A tyrosine in a loop of the target, a DUF3310 domain-containing protein, is the landmark of this site: side chains from all three CDRs of the starting nanobody gather around its ring. Nearby helices add phenylalanines and charged residues.

Target: MERKYFEEEVLDYANNRKPKSWRVGQAVFNYIDNQYGVARDVQFKDNVDCFYDDKLIKDFLRLSYNRIRKKKGW

Starting nanobody: QVQLVESGGGLVQAGGSLRLSCAASGIISSIRIMGWYRQAPGKERELVAGIELRYGIIYYADSVKGRFTISRDNAKNTVYLQMNSLKPEDTAVYYCAARKAGYGTEYYWGQGTQVTVSS

In silico complex, binder last:
């Protein structure tokens, strides 16, 4: 899967379908954790935590894509 | 400004259990992540388990899932690693690690505790 399609998928969820109580960064984290299983690797190994800070969403998406690509062979 | 003291390491037979403890002291109010790394001779240090302290998000390495449990004592600044069903490949120095919130922050490290699992 190309990076642009991955990011569109995640941001569509986070901007349009997330629970109202979640910040956008929490929705990005939870979606990637649930669908791809790399969010906690990014949080703990890459030290980028968009669950805590929405300013980190762009970096979190980039690092998540890189880990998914390696894990799934994209 | 942060001190981490590990305890609970030792020699154990395969299939056995150990419980590691890590006590944090000093200026710890901004610590957001605590966890355990391990390093076997000739290998790179690897993250084994971690806990994010505000929301309780937990990480386990695939090699220890189902066998190791990280937990914390809310009344103390202490995290624990319960290690069950130990295997010889778990033999390593185990390091407690802590990190403050914020992008690019460095880890604080304990001195390590040896875990040796004999066959």
């Amino acid at each position: 899967m190309e990076r642009k399609y991955f990011e569109e998928e995640v941001l569509d969820y986070a901007n349009n379908r997330k629970p109202k109580s979640w910040r956008v960064g929490q929705a990005v984290f939870n979606y990637i954790d649930n669908q791809y299983g790399v969010a906690r690797d990014v949080q703990f190994k890459d030290n980028v935590d968009c669950f805590y800070d929405d300013k980190l969403i762009k970096d979190f998406l980039r690092l998540s894509y890189n880990r998914i690509r390696k894990k799934k062979g994209w | 400004q942060v001190q981490l003291v590990e305890s609970g390491g030792g020699l154990v037979q395969a299939g056995g259990s150990l419980r590691l403890s890590c006590a944090a002291s000093g200026i710890i109010s901004s610590i957001r992540i605590m966890g355990w790394y391990r390093q076997a001779p000739g290998k790179e240090r690897e993250l084994v388990a971690g806990i994010e302290l505000r929301y309780g998000i937990i990480y386990y390495a695939d090699s220890v899932k189902g066998r190791f449990t990280i937990s914390r004592d809310n009344a103390k600044n202490t995290v624990y690693l319960q290690m069950n069903s130990l295997k010889p490949e778990d033999t390593a120095v185990y390091y407690c690690a802590a990190r403050k919130a914020g992008y690019g922050t460095e880890y604080y490290w304990g001195q390590g505790t040896q875990v040796t699992v004999s066959s």

Every structure and outcome here is a prediction, with no measured affinity behind it. Numbering runs sequentially along each chain, without an antibody scheme. Each round changes the nanobody and is compared with the incumbent, the best design so far.

## Round 1: I57E

I57, in CDR2, lies against target F29, R40, Q43 and F51. With glutamate there, predicted binding is sharply reduced, and the complex cannot be modelled with confidence. Burying a carboxylate beside aromatic rings is probably too costly, even with R40 nearby.

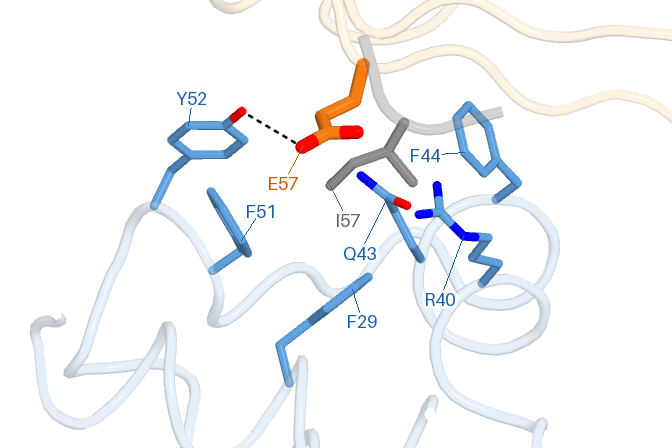
I57E near target F29, R40, Q43, F44, F51 and Y52, with the old side chain gray, the new one orange and target residues blue. Throughout, dashed lines are the polar contacts of just the one model drawn; only those that persist from model to model count as bonds in the text.

## Round 2: Y59I

Y59, also in CDR2, covers target R40, D41, F44 and K45 and hydrogen-bonds to K45. The predicted effect of isoleucine is negative. It keeps the other contacts but loses K45, suggesting that tyrosine's reach and hydroxyl are useful. Binder E52 gains a hydrogen bond to target Y52, which does not make up the difference.

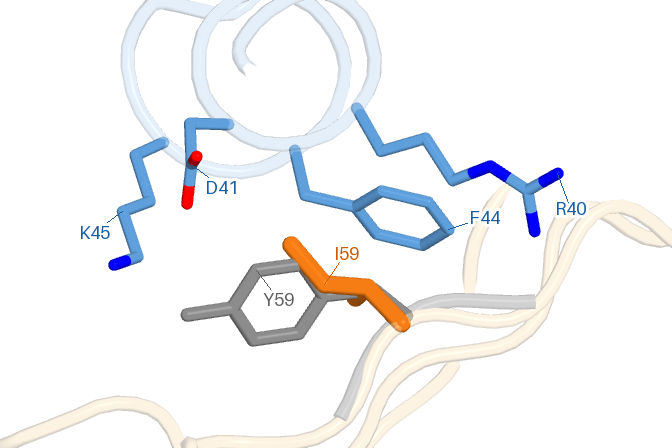
Y59I beside target R40, D41, F44 and K45.

## Round 3: I57L

Leucine now replaces the isoleucine that touches target F29, R40, Q43 and F51. The modelled interaction gets weaker, and L57 reaches only F29. Since the two residues are isomers, the patch seems to select for shape as well as hydrophobicity.

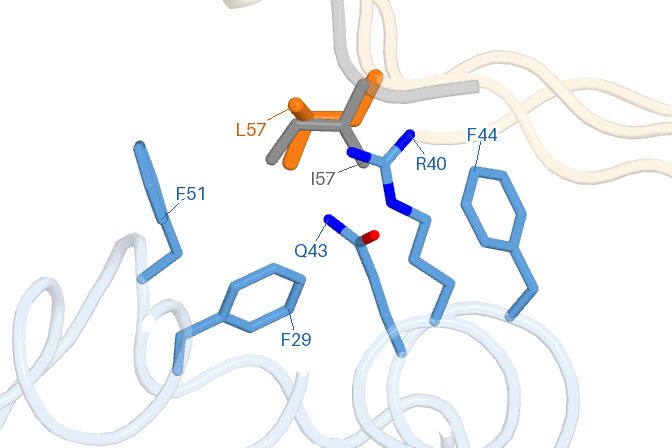
I57L with target F29, R40, Q43, F44 and F51.

## Round 4: I57M+Y103K

This pairs the same CDR2 position with Y103 in CDR3, which rests on target V48. Predicted binding is improved, and both changes enter the incumbent.

M57 retains isoleucine's contacts, perhaps because an unbranched, flexible chain can follow the surface. K103 lies along target L56 and forms a salt bridge with D59, using both its hydrocarbon stem and its charged tip. Binder E52 also hydrogen-bonds to target Y52. The credit cannot be divided between the two changes.

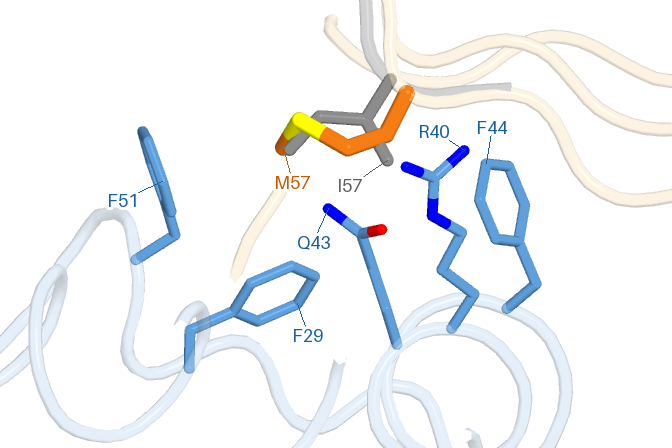
I57M among target F29, R40, Q43, F44 and F51.

## Round 5: A101P

A101, in CDR3, touches target Y52. The modelled interaction gets much stronger with proline, which is carried forward.

P101 still meets Y52, and the new contacts come from its neighbours: binder G102 forms a backbone-to-backbone hydrogen bond with target D49, and binder T105 bonds to N47. Proline restricts backbone rotation, so it may hold CDR3 in a shape that matches this target loop.

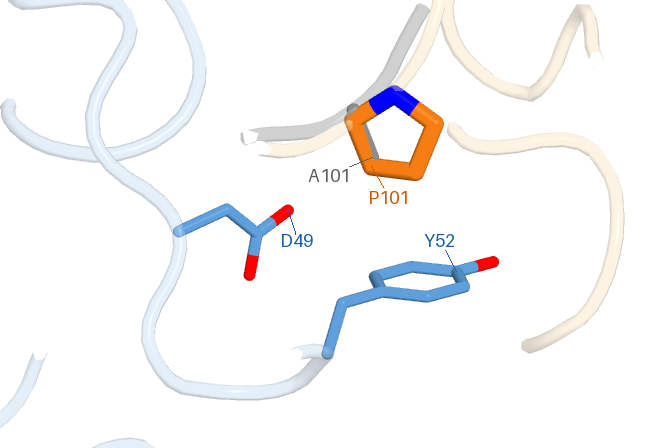
A101P next to target D49 and Y52.

## Round 6: R32K+K103Y

R32, in CDR1, leans on target Y52, while K103 contacts L56 and pairs with D59. The predicted effect is strongly negative.

K32 only grazes Y52. Y103 returns to V48 and makes a backbone hydrogen bond with N47, but the salt bridge is gone, as are the bonds from binder G102, G104 and T105 to the target loop. A shift in CDR3 is a plausible cause, though either change could contribute.

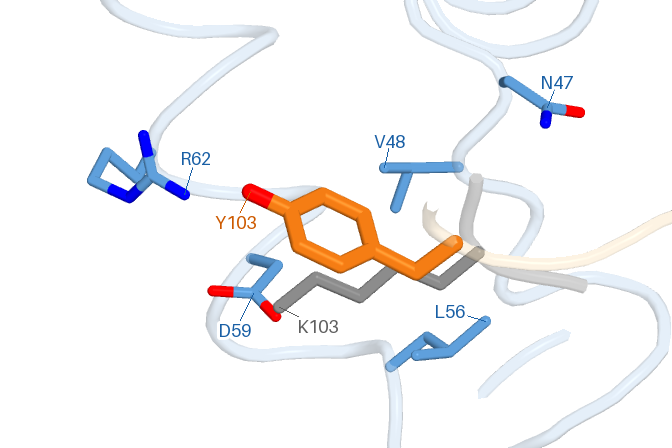
K103Y with target N47, V48, L56, D59 and R62.

## Round 7: I33L+G50R

I33 in CDR1 contacts target F44, and G50 in CDR2 just brushes the same ring. Together the changes are predicted to be very damaging, and no reliable binding arrangement emerges. Arginine may not fit where glycine left room for F44, but the leucine cannot be cleared of blame.

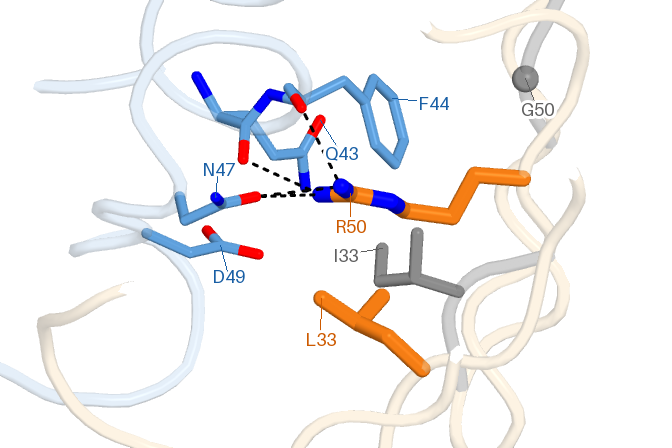
G50R and I33L near target Q43, F44, N47 and D49.

## Round 8: R99L

R99, in CDR3, lies against target N47 and hydrogen-bonds to it and to the backbone of Q43. Leucine greatly reduces predicted binding.

L99 still touches N47, but its side chain cannot form hydrogen bonds. The bonds from binder E52 to target Y52 and from binder G102 to target D49 also disappear, so arginine probably helps organise a wider polar network.

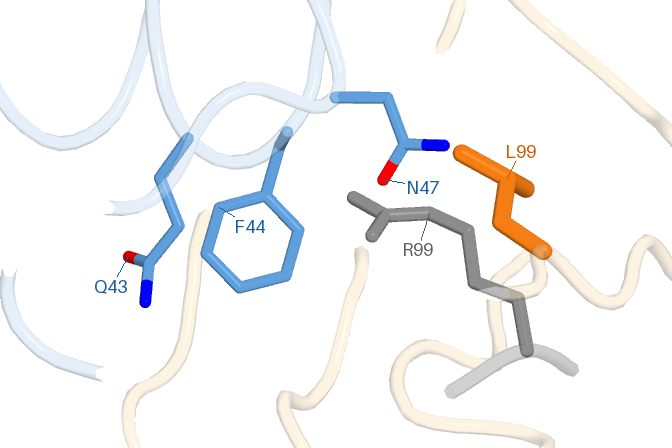
R99L beside target Q43, F44 and N47.

## Round 9: E52M

Binder E52, in CDR2, touches and hydrogen-bonds to target Y52 (the shared number is a coincidence). With methionine, the modelled interaction is far weaker.

M52 contacts target Q43, F51 and Y52, but the hydrogen bond is lost, along with those from binder T105 to target N47. Extra nonpolar contact appears to be a poor substitute for the carboxylate.

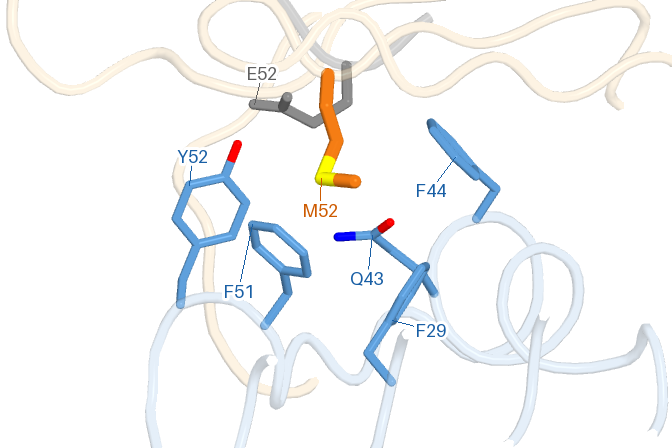
E52M among target F29, Q43, F44, F51 and Y52.

## Round 10: E52Q

Glutamine keeps the size of the glutamate bonded to target Y52 while removing its charge. The predicted effect is negative, by a wide margin.

Q52 bonds to target D49 instead, and binder R99 gives up its hydrogen bonds to Q43 and N47 for one to the F44 backbone. An amide can donate hydrogen bonds as well as accept them, which may draw the network into a less favorable arrangement.

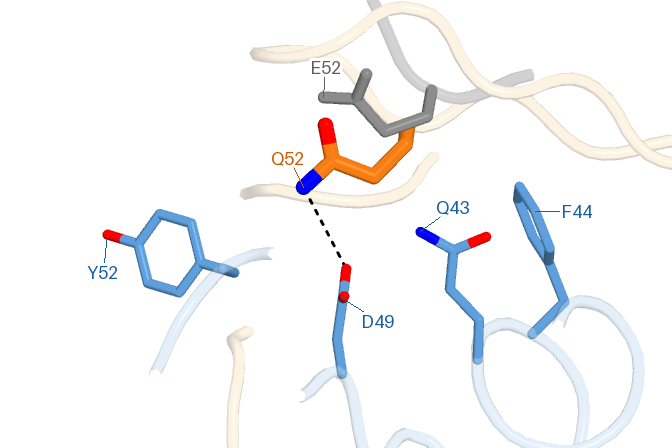
E52Q with target Q43, F44, D49 and Y52.

## Round 11: M57L+Y107T

In the incumbent, M57 sits against target F29, R40 and F51, and Y107 in CDR3 only skims F44 and N47. Predicted binding drops steeply.

L57 again reaches only F29, and T107 has no lasting contact with the target. Round 3 makes leucine a likely contributor, but the threonine's share is unknown.

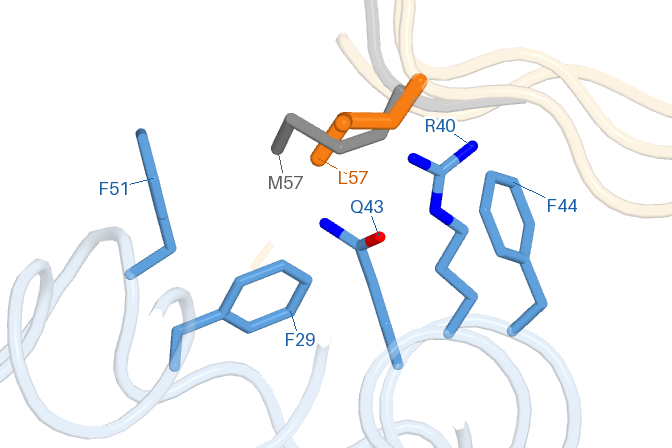
M57L near target F29, R40, Q43, F44 and F51.

## Round 12: I58Y+R99V

I58, in CDR2, hydrogen-bonds through its backbone to target R40, while R99 bonds to Q43 and N47. This pair is predicted to be damaging.

Y58 preserves the backbone bond, whereas V99 scarcely reaches N47. Binder E52 loses target Y52 and sits near the like-charged D49, and binder P101 loses Y52 too. This fits an organising role for arginine, although the contacts do not explain why the penalty is milder than for R99L.

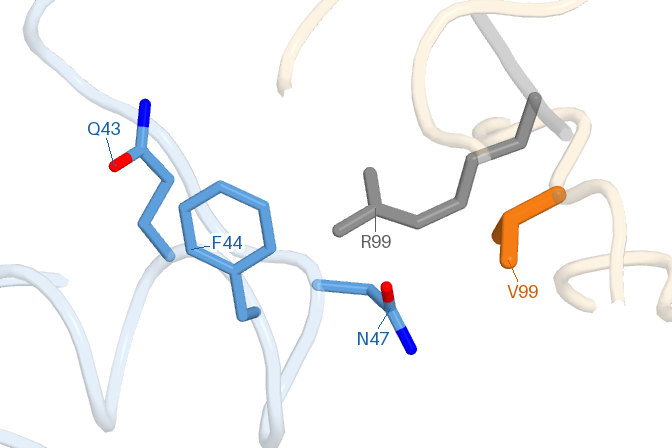
R99V beside target Q43, F44 and N47.

## Round 13: E52I

A branched hydrophobic residue replaces the glutamate that bonds to target Y52. The modelled interaction weakens greatly.

I52 settles against target Q43 and F44. Binder R32 leaves Y52 for Q43, N47 and D49, while binder L47 loses F44 and Y55 loses F51. Without the carboxylate, the interface seems to rearrange at the expense of its aromatic contacts.

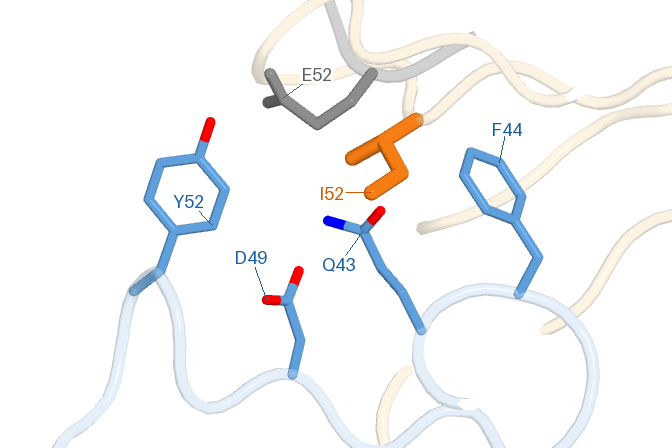
E52I with target Q43, F44, D49 and Y52.

## Round 14: G102Y

G102, in CDR3, shares a backbone-to-backbone hydrogen bond with target D49. Tyrosine here has a large negative predicted effect.

Y102 makes only glancing contact with N47. The D49 bond goes, as do the backbone bonds from binder G104 and T105 to N47 and the contact of K103 with L56. The loop probably needs glycine's small size or backbone freedom to lie against the target.

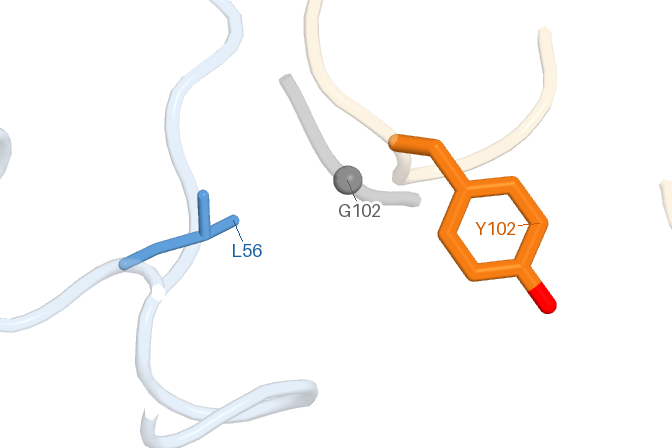
G102Y, with target L56 drawn.

## Round 15: E52D

Aspartate shortens the side chain bonded to target Y52 by one carbon and keeps the charge. The change is predicted to be advantageous and joins the incumbent.

Binder D52 holds on to Y52 and adds a hydrogen bond to target Q43. Binder R99 gains a salt bridge with D49, R54 meets Y52 and M57 reaches F44, although T105 loses a bond to N47. The shorter acid likely keeps the polar network while letting its neighbours fit more closely.

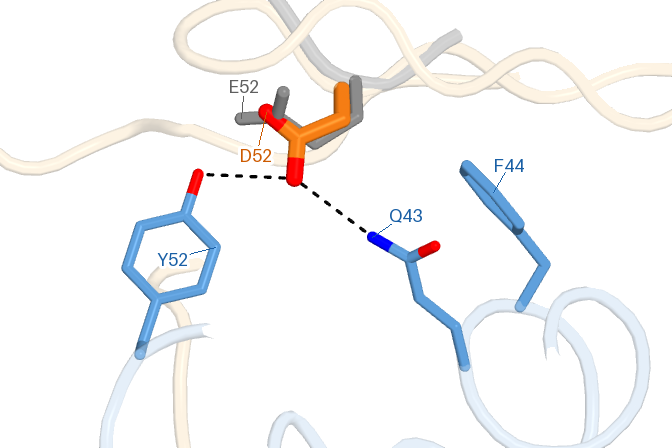
E52D among target Q43, F44 and Y52.

## Round 16: R32K+K103G

R32 rests on target Y52, and K103 contacts L56 and pairs with D59, though it is also near the positive R62. Predicted binding is heavily reduced.

K32 still touches Y52, but G103 makes no stable contact. Binder D52 loses its bond to target Q43, and R99 its salt bridge with D49. Removing K103 is the likelier cause, yet R32K accompanies it here as in round 6, so neither effect is isolated.

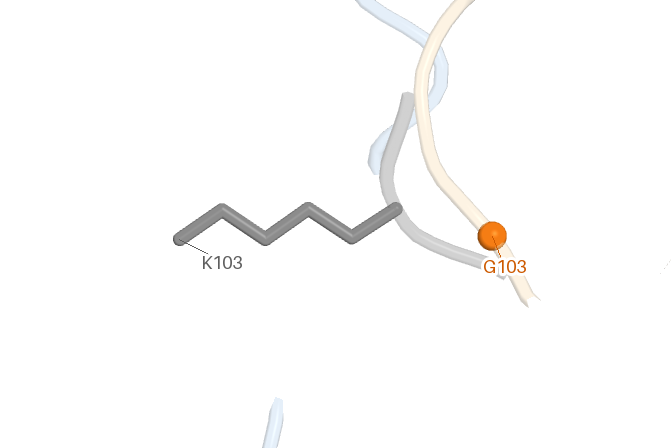
K103G, with the old binder laid onto the new pose and no target residue close enough to be drawn.

## What the predictions favor

The best design overall comes from round 15 and carries E52D+I57M+A101P+Y103K. Its interface is modelled with confidence, and its predicted binding is much better than that of the starting nanobody.

Final nanobody: QVQLVESGGGLVQAGGSLRLSCAASGIISSIRIMGWYRQAPGKERELVAGIDLRYGMIYYADSVKGRFTISRDNAKNTVYLQMNSLKPEDTAVYYCAARKPGKGTEYYWGQGTQVTVSS

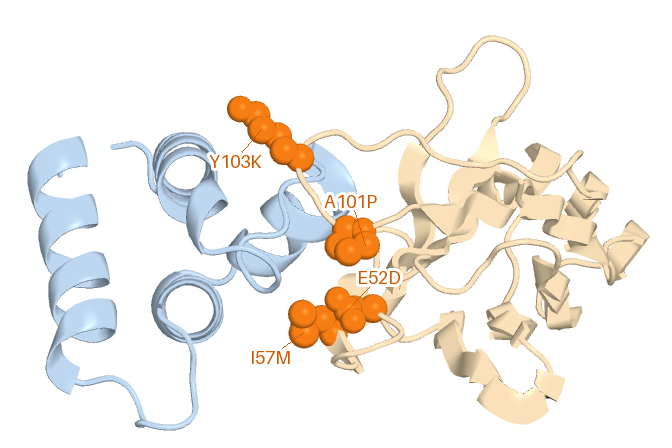
The final complex, with the target pale blue, the binder pale orange and side chains that differ from the start as orange spheres.

On the target's aromatic patch around F29, F44 and F51, the predictions favor a well-fitting hydrophobic residue at binder position 57: methionine or isoleucine, rather than leucine or glutamate. Tyrosine at 59 suits the helix surface from R40 to K45. Binder I33 and L47 also contact F44, and keeping G50 small is prudent, though it is never tested alone.

Target Y52 is surrounded by binder R32, R54, Y55 and P101, and calls for an acid at binder position 52, preferably aspartate. Arginine at 99 supplies the polar contacts to target Q43 and D49. Neutral replacements at either position fare worse in the models, even when they offer new contacts.

Along the target loop from N47 to D49, the models favor backbone pairing with CDR3, supported by proline at 101 and glycine at 102, where bulk is best avoided. Lysine at 103 appears well suited to target L56 and D59, although that evidence comes entirely from paired changes.